# Reading a nanobody interface on a GatB/YqeY protein

The starting design is a nanobody that lays its three CDR loops, and a little framework, against a GatB/YqeY domain-containing protein from the Terrabacteria group.

Target sequence: MEKAEQEIKILNEFLPQQLSAEELRVLVQEAVQESGASSMAEIGKVMGALMPKIRGRADGKQANQIVRELLGAE

Starting nanobody: QVQLVESGGGLVQPGGSLRLSCAASGITSDDYDMGWYRQAPGKQRELVARSFSDGGTYYADSVKGRFTISRDNDKSTVYLQMNSLKPEDTAVYYCNIFDFSGDSYGVKISWGQGTQVTVSS

Backbone model:
Amino acid sequence: MEKAEQEIKILNEFLPQQLSAEELRVLVQEAVQESGASSMAEIGKVMGALMPKIRGRADGKQANQIVRELLGAE
Amino acid sequence: QVQLVESGGGLVQPGGSLRLSCAASGITSDDYDMGWYRQAPGKQRELVARSFSDGGTYYADSVKGRFTISRDNDKSTVYLQMNSLKPEDTAVYYCNIFDFSGDSYGVKISWGQGTQVTVSS
């Protein structure tokens, strides 16, 4: 337990700097524009364009929620 | 690894009903979106309905009022109740998952092998 927790701390020191919600929203808007998506029917295209842009710097669930908001699926 | 098993497809007369099931295995939480796409011969695959992890849903305009997506988190299973079926609904229906569990900095996307729905008299 204690040793595993220390190993997790060491690994976390190498994680990329995380995006703010505002920074993530900008990248989502770029992915929507690049994919040409205009509706929820195209959410997979947006997520495919978005994942390389965030590359471990943002929560995938949070990113997906922002994509939903921009495509209008509430 | 997430695996998807679809069932419930078949042959039905116009106006009939079918219920599709998609059971996911290999997921560890309720943090997933699951949905159904369909592809008719010579057509592009289109999103039909989607169940989001927060309880929201999406339906394509062509199926609103006729199809209902529902979710059983205890079984990691999503259902598509298809009523008032039309010949235009004939397609292979594919289950799809966006899995947000596990490595939180990505989305794992998986597809089922598909189940045939044929609406014909």

All structures and binding effects here are computed, not measured. Numbering runs sequentially along each chain, with no antibody scheme.

The nanobody's CDR3 covers a greasy stretch of the target that includes Ile43, Met47 and Met51. Aspartates in CDR1 and CDR2 meet the target's Lys61, Asn64 and Arg68, while framework Leu47 rests on its Met40 and Ala41. Each variant is compared with the reference, meaning the best design so far. Mutated positions always belong to the nanobody.

## The aromatic contacts of CDR2 and CDR3

Q: Phe52 in CDR2 lies against target Arg68. In CDR3, Phe98 meets target Ile43 and Met47, and Tyr105 meets target Gly56 and Ala58. Should we expect F52N+F98G+Y105Q to leave binding intact, or change it?

A: Change it, for the worse, by prediction. No reliable pose emerges. Losing three rings probably removes too much contact surface, though none can be singled out.

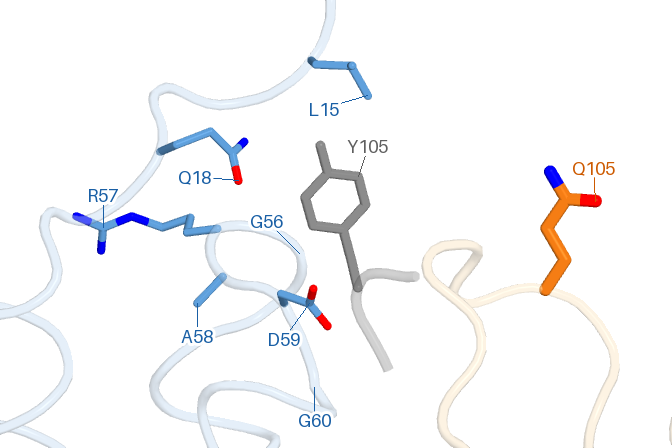
Y105Q overlaid on the earlier pose near target Gly56 and Ala58, with the old side chain gray, the new one orange and target residues blue. The close-ups each come from a single predicted structure, whose polar contacts are dashed; some don't hold up in repeat predictions, and the text doesn't count them.

Q: What consequence does F98I have, replacing the ring that sits on target Ile43 and Met47?

A: Predicted binding becomes stronger, and this is the new reference. The pose shifts, with Ile98 against target Ile43 and Gly44. Framework Tyr37 now touches target Ala41 and hydrogen-bonds to its backbone, and Tyr105 reaches target Arg55. A smaller hydrophobe may let the surfaces settle closer.

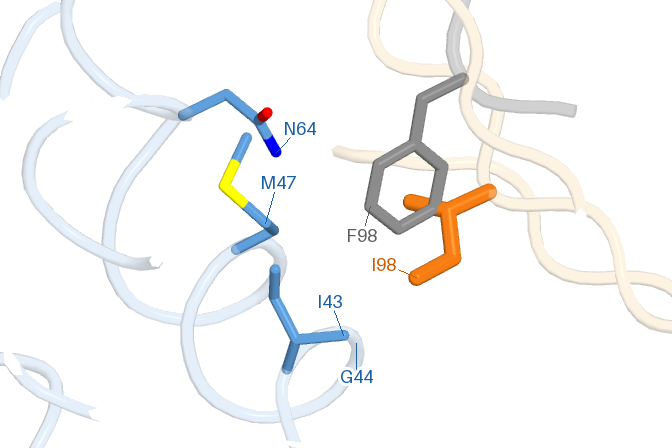
F98I beside target Ile43, Gly44 and Met47.

Q: Asp33 in CDR1 hydrogen-bonds to target Asn64, Ile98 contacts target Ile43 and Gly44, and Phe100 in CDR3 covers target Met47, Gly60, Lys61 and Asn64. Does D33G+I98T+F100W cost us anything?

A: Yes, much of the predicted binding is lost, along with any dependable pose. Glycine cannot make the side-chain hydrogen bond and threonine is more polar, but the three effects are entangled.

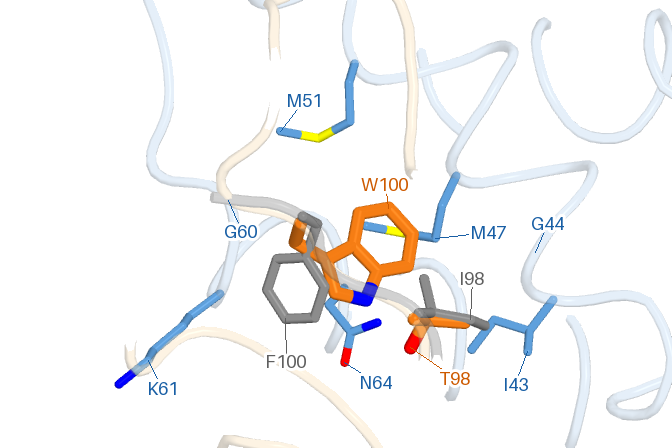
F100W and I98T on the earlier pose, near target Ile43, Met47 and Asn64.

Q: In CDR2, Gly56 grazes target Arg68 and Tyr58 rests on target Met40, while Lys108 in CDR3 has no steady partner. If G56S+Y58D+K108G were the only difference, would binding remain the same?

A: No, it is predicted to fall sharply, and the pose becomes uncertain. A charge beside methionine is one plausible culprit, altered loop flexibility another.

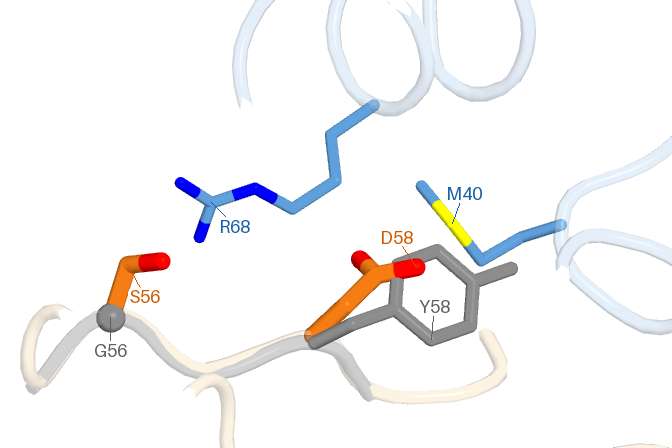
Y58D and G56S on the earlier pose, with target Met40 and Arg68.

## CDR1 and the polar helix

Q: Asp30 only brushes target Lys61. Should we expect D30H to change binding?

A: No, the prediction leaves it about intact, and the reference stays. His30 finds no lasting partner. Neighbouring Asp31 loses its salt bridge to target Lys61, apparently at little cost.

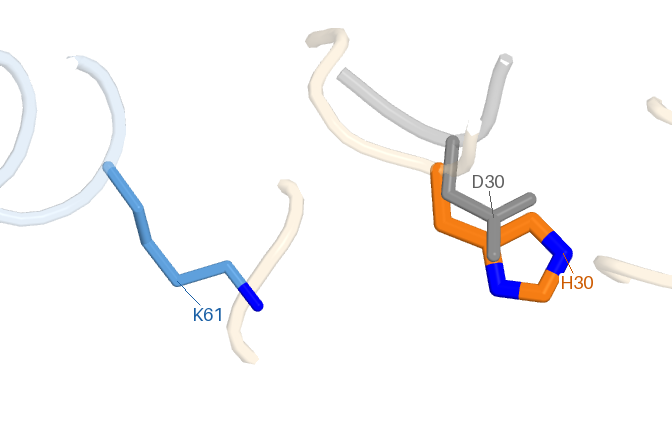
D30H near target Lys61.

Q: What consequence does D30Y have at that same glancing contact with target Lys61?

A: Essentially none in the model, so Asp30 stays. Tyrosine also makes no steady contact, suggesting a tolerant position at the rim.

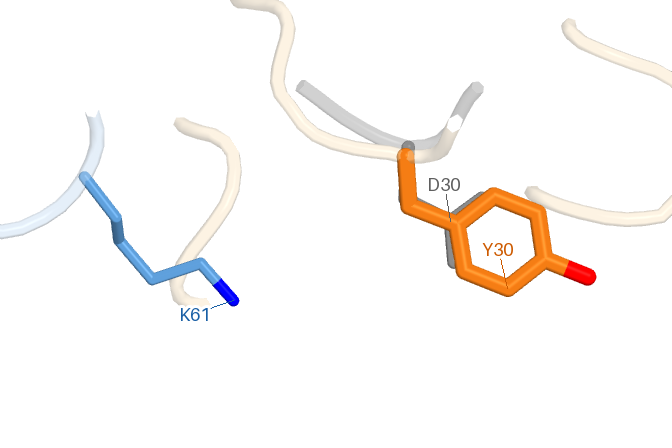
D30Y near target Lys61.

Q: Asp33 hydrogen-bonds to target Asn64. Does lengthening it with D33E cost us anything?

A: No, predicted binding holds, though without a gain to displace the reference. Glu33 keeps the hydrogen bond, so either carboxylate seems able to reach.

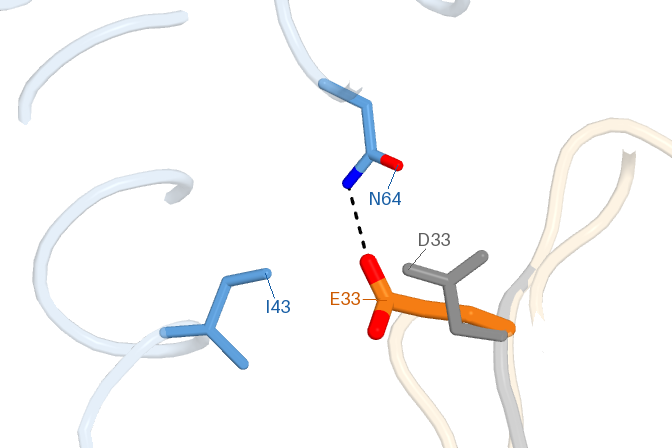
D33E with target Asn64 and Ile43.

## The hydrophobic patch

Q: Val107 in CDR3 sits on target Met47 and Met51. With V107L as the only difference, would binding remain the same?

A: No, it is predicted to decrease. Leucine touches both methionines, but Ile98 loses target Gly44 and Tyr105 loses target Arg55. The extra bulk may prop the loop away.

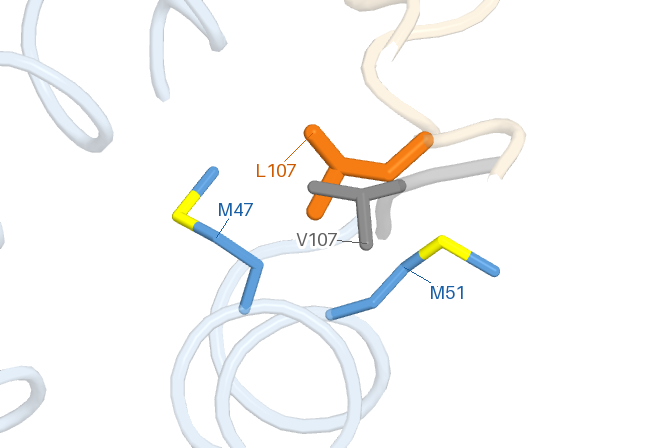
V107L by target Met47 and Met51, with the old binder laid onto the new pose.

Q: Arg50 in CDR2 touches target Ile43, Ile98 touches target Ile43 and Gly44, and Ile109 in CDR3 also meets that glycine. Should we expect R50W+I98Y+I109H to change binding?

A: Yes, much for the worse in the prediction, with no trustworthy pose. Three rings may overcrowd this stretch of helix.

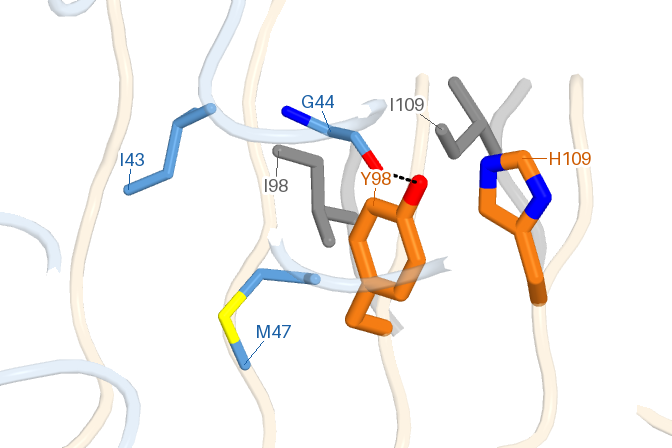
I98Y and I109H near target Ile43, Gly44 and Met47.

Q: What consequence does I98Q have, at the contact with target Ile43 and Gly44?

A: Predicted binding becomes far weaker, and the model cannot settle on a pose. Glutamine's amide probably finds too few hydrogen-bond partners on this nonpolar surface.

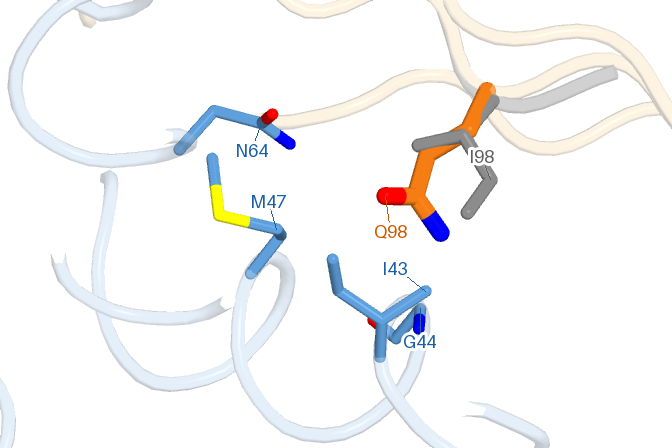
I98Q near target Ile43, Gly44 and Met47.

Q: Does V107I cost us anything where valine meets target Met47 and Met51?

A: Yes, some predicted binding is lost. Isoleucine keeps both contacts and adds target Ile54, but the pose shifts and Ile98 and Tyr105 lose the same contacts as with leucine. One extra carbon seems too much, however it branches.

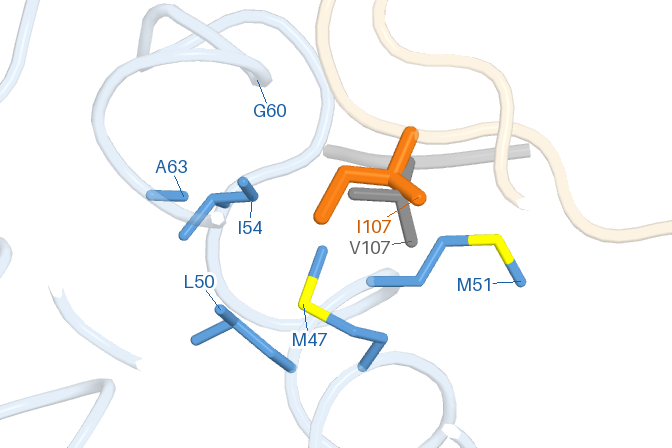
V107I by target Met47, Met51 and Ile54, with the old binder laid onto the new pose.

## Around Lys61, Asn64 and Arg68 of the target

Q: Asp54 in CDR2 forms a salt bridge with target Arg68 and a hydrogen bond with target Gln65. With only D54N, would binding remain the same?

A: No, it is predicted to drop steeply, leaving no credible pose. Asparagine has nearly the same shape, so the negative charge is probably what matters.

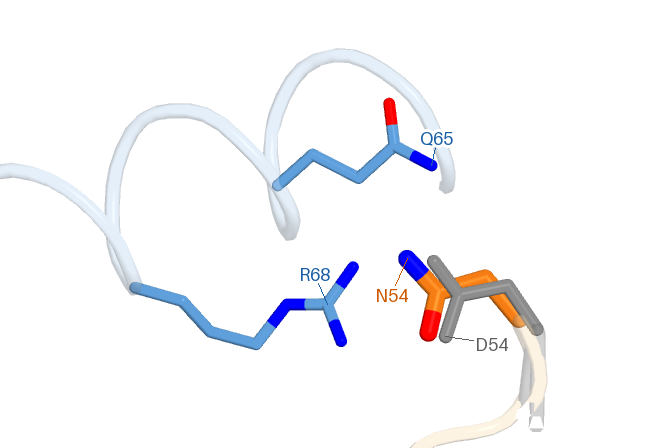
D54N on the earlier pose, facing target Gln65 and Arg68.

Q: Ser53 in CDR2 skims target Lys61, Tyr58 lies on target Met40, and Ile98 meets target Ile43 and Gly44. Should we expect S53R+Y58I+I98Y to leave binding intact?

A: No, it is predicted to be far worse, and the pose is unresolved. Arginine could repel the lysine or tyrosine could crowd the helix, but neither is tested alone.

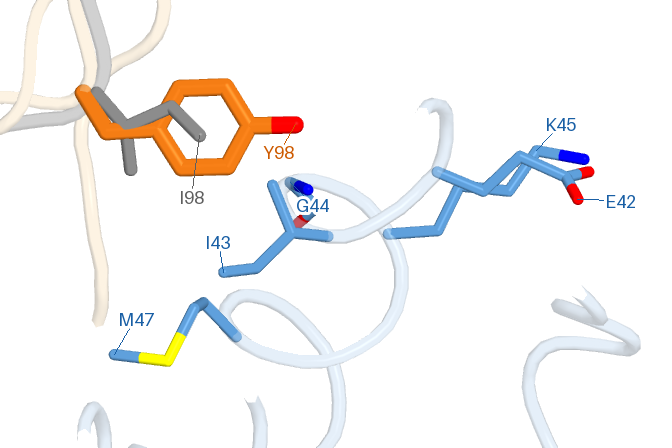
I98Y on the earlier pose, near target Ile43, Gly44 and Met47.

Q: Asp31 pairs with target Lys61, Asp33 bonds to target Asn64, and Tyr58 covers target Met40. What consequence does D31T+D33Y+Y58F have?

A: Modelled binding becomes much weaker, without a reliable pose. The Asp31 salt bridge looked dispensable earlier, which casts some suspicion on the bulky Tyr33.

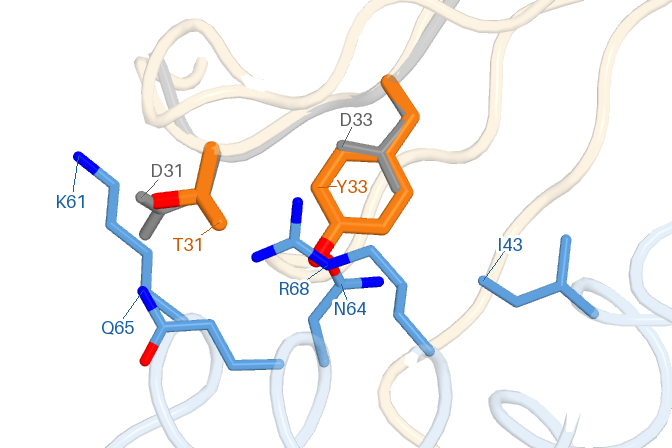
D33Y and D31T on the earlier pose, near target Lys61 and Asn64.

Q: Phe100 spans target Met47, Gly60, Lys61 and Asn64. Does F100W alone cost us anything?

A: No, it gains predicted binding and becomes the reference. Trp100 keeps target Met47, Gly60 and Asn64 and reaches Met51, although it and Asp31 stop pressing on target Lys61. The larger ring likely covers more hydrophobic surface. The earlier loss with D33G+I98T+F100W therefore points to its other mutations.

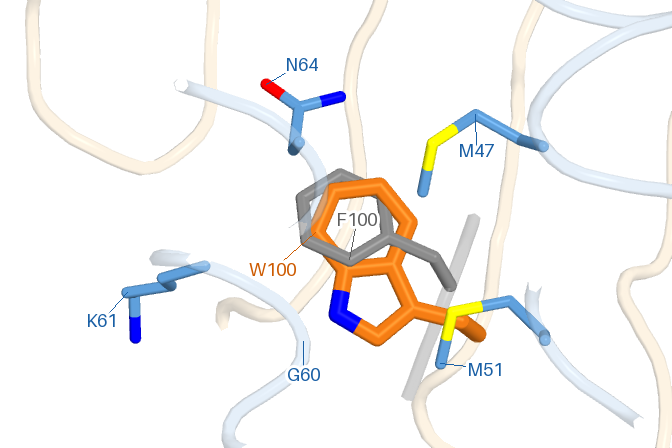
F100W among target Met47, Met51, Gly60 and Asn64.

Q: Gly56 lies just within reach of target Arg68. With G56R as the only difference, would binding remain the same?

A: No, the prediction falls a long way and offers no secure pose. Arginine may repel the target's arginine, or the loop may need glycine's flexibility.

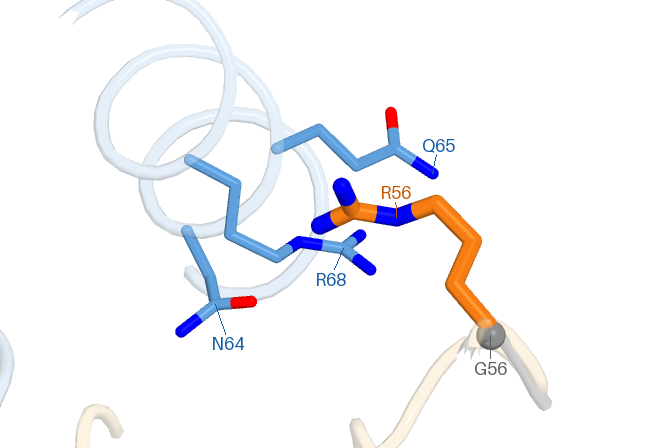
G56R on the earlier pose, near target Gln65 and Arg68.

## The loops facing target Lys61 and Arg55

Q: Asp31 forms a salt bridge with target Lys61, Ser53 now rests against that lysine, and Tyr105 leans on target Arg55. Should we expect D31N+S53F+Y105G to change binding?

A: Yes, for the better, by prediction, and all three carry forward. Phe53 spreads over target Lys61, Asn64 and Gln65. Asn31 only grazes the lysine, and Gly105 lightly touches target Met51 and Pro52. Elsewhere Phe52 gains target Met40, Trp100 gains target Lys61, and Val107 gains target Gly48. The new ring may help, but the three changes share the result.

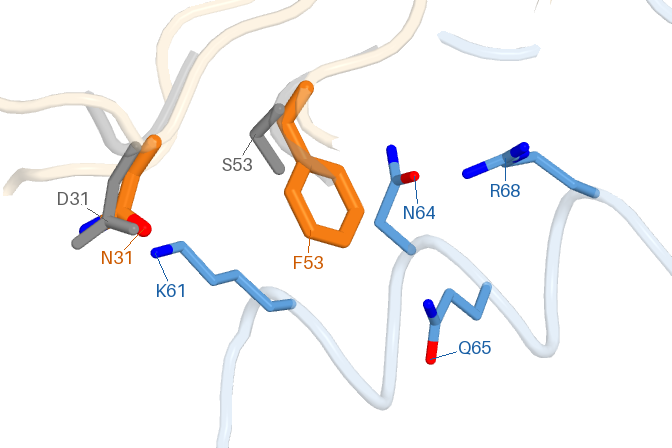
S53F and D31N near target Lys61, Asn64 and Gln65.

Q: Phe53 lies across target Lys61, Asn64 and Gln65. What consequence does F53M have?

A: Predicted binding becomes far weaker. Methionine scarcely reaches the lysine. Asp30 loses a salt bridge it had formed with target Lys61, Phe52 loses target Met40, and Ile98 loses target Met47. In this design, a flat ring appears to steady the wider interface in a way a flexible chain cannot.

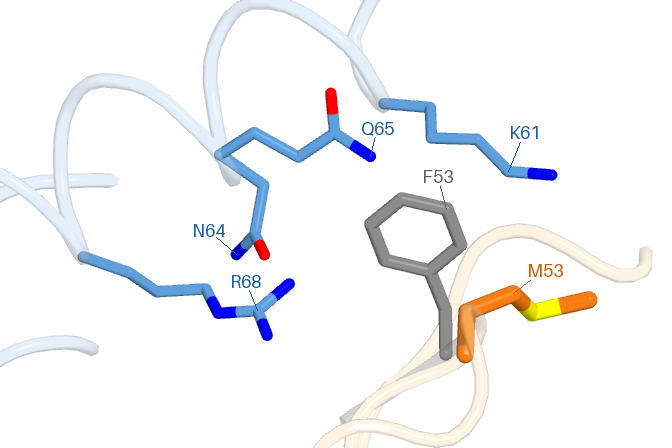
F53M near target Lys61, Asn64 and Gln65.

Q: Arg50 touches target Ile43, Ser104 in CDR3 makes a backbone hydrogen bond to target Arg55, and Lys108 has no stable contact. Does R50M+S104R+K108I cost us anything?

A: No, predicted binding improves, and this becomes the reference. Arg104 keeps the backbone bond and lies against target Arg55 despite their like charges. Met50 only brushes target Ile43, and Ile108 has no steady partner. These contacts do not clearly explain the gain.

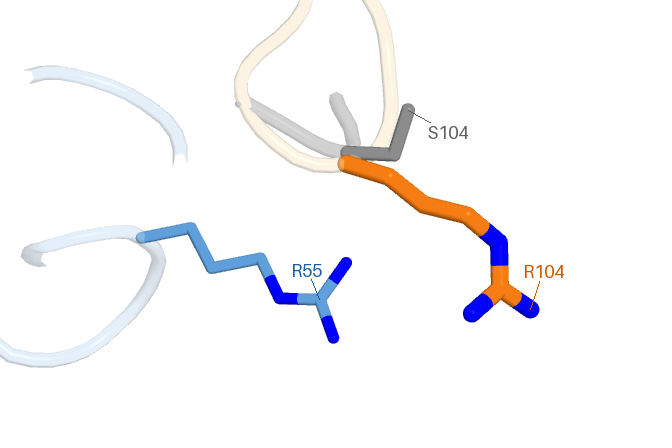
S104R beside target Arg55.

## The whole interface

The best design combines D31N+R50M+S53F+F98I+F100W+S104R+Y105G+K108I. It is predicted to bind far better than the start, with a confidently modelled interface.

Final nanobody: QVQLVESGGGLVQPGGSLRLSCAASGITSDNYDMGWYRQAPGKQRELVAMSFFDGGTYYADSVKGRFTISRDNDKSTVYLQMNSLKPEDTAVYYCNIIDWSGDRGGVIISWGQGTQVTVSS

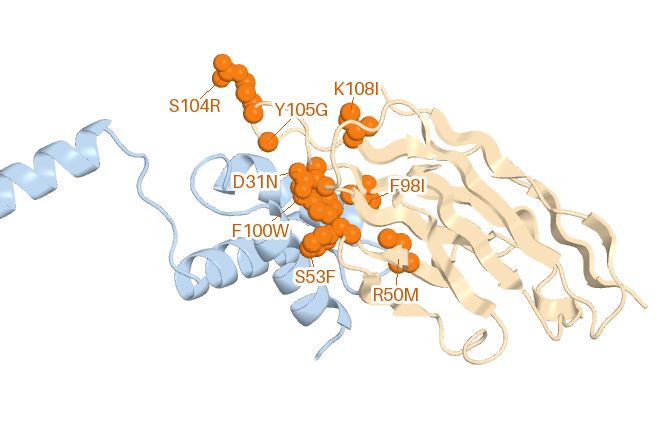
The final complex, with the target pale blue, the binder pale orange and side chains that differ from the start as orange spheres.

## What this target wants

On the target's patch from Ile43 to Met51, the predictions favor hydrophobic side chains of the right size: isoleucine at nanobody position 98, tryptophan at 100 and valine at 107. Along the helix from Lys61 to Arg68, they favor a carboxylate at 33, phenylalanine at 53 and a negatively charged aspartate at 54. The nanobody's Tyr37, Leu47, Phe52 and Tyr58 cover the target's Met40–Ala41 loop, though none was tested alone.

The predictions argue against glutamine at 98, enlarging Val107, neutralizing Asp54, arginine at 56 and trading Phe53 for methionine. Position 30 looked tolerant before it formed its salt bridge, and the mutations accepted in groups remain individually unproven.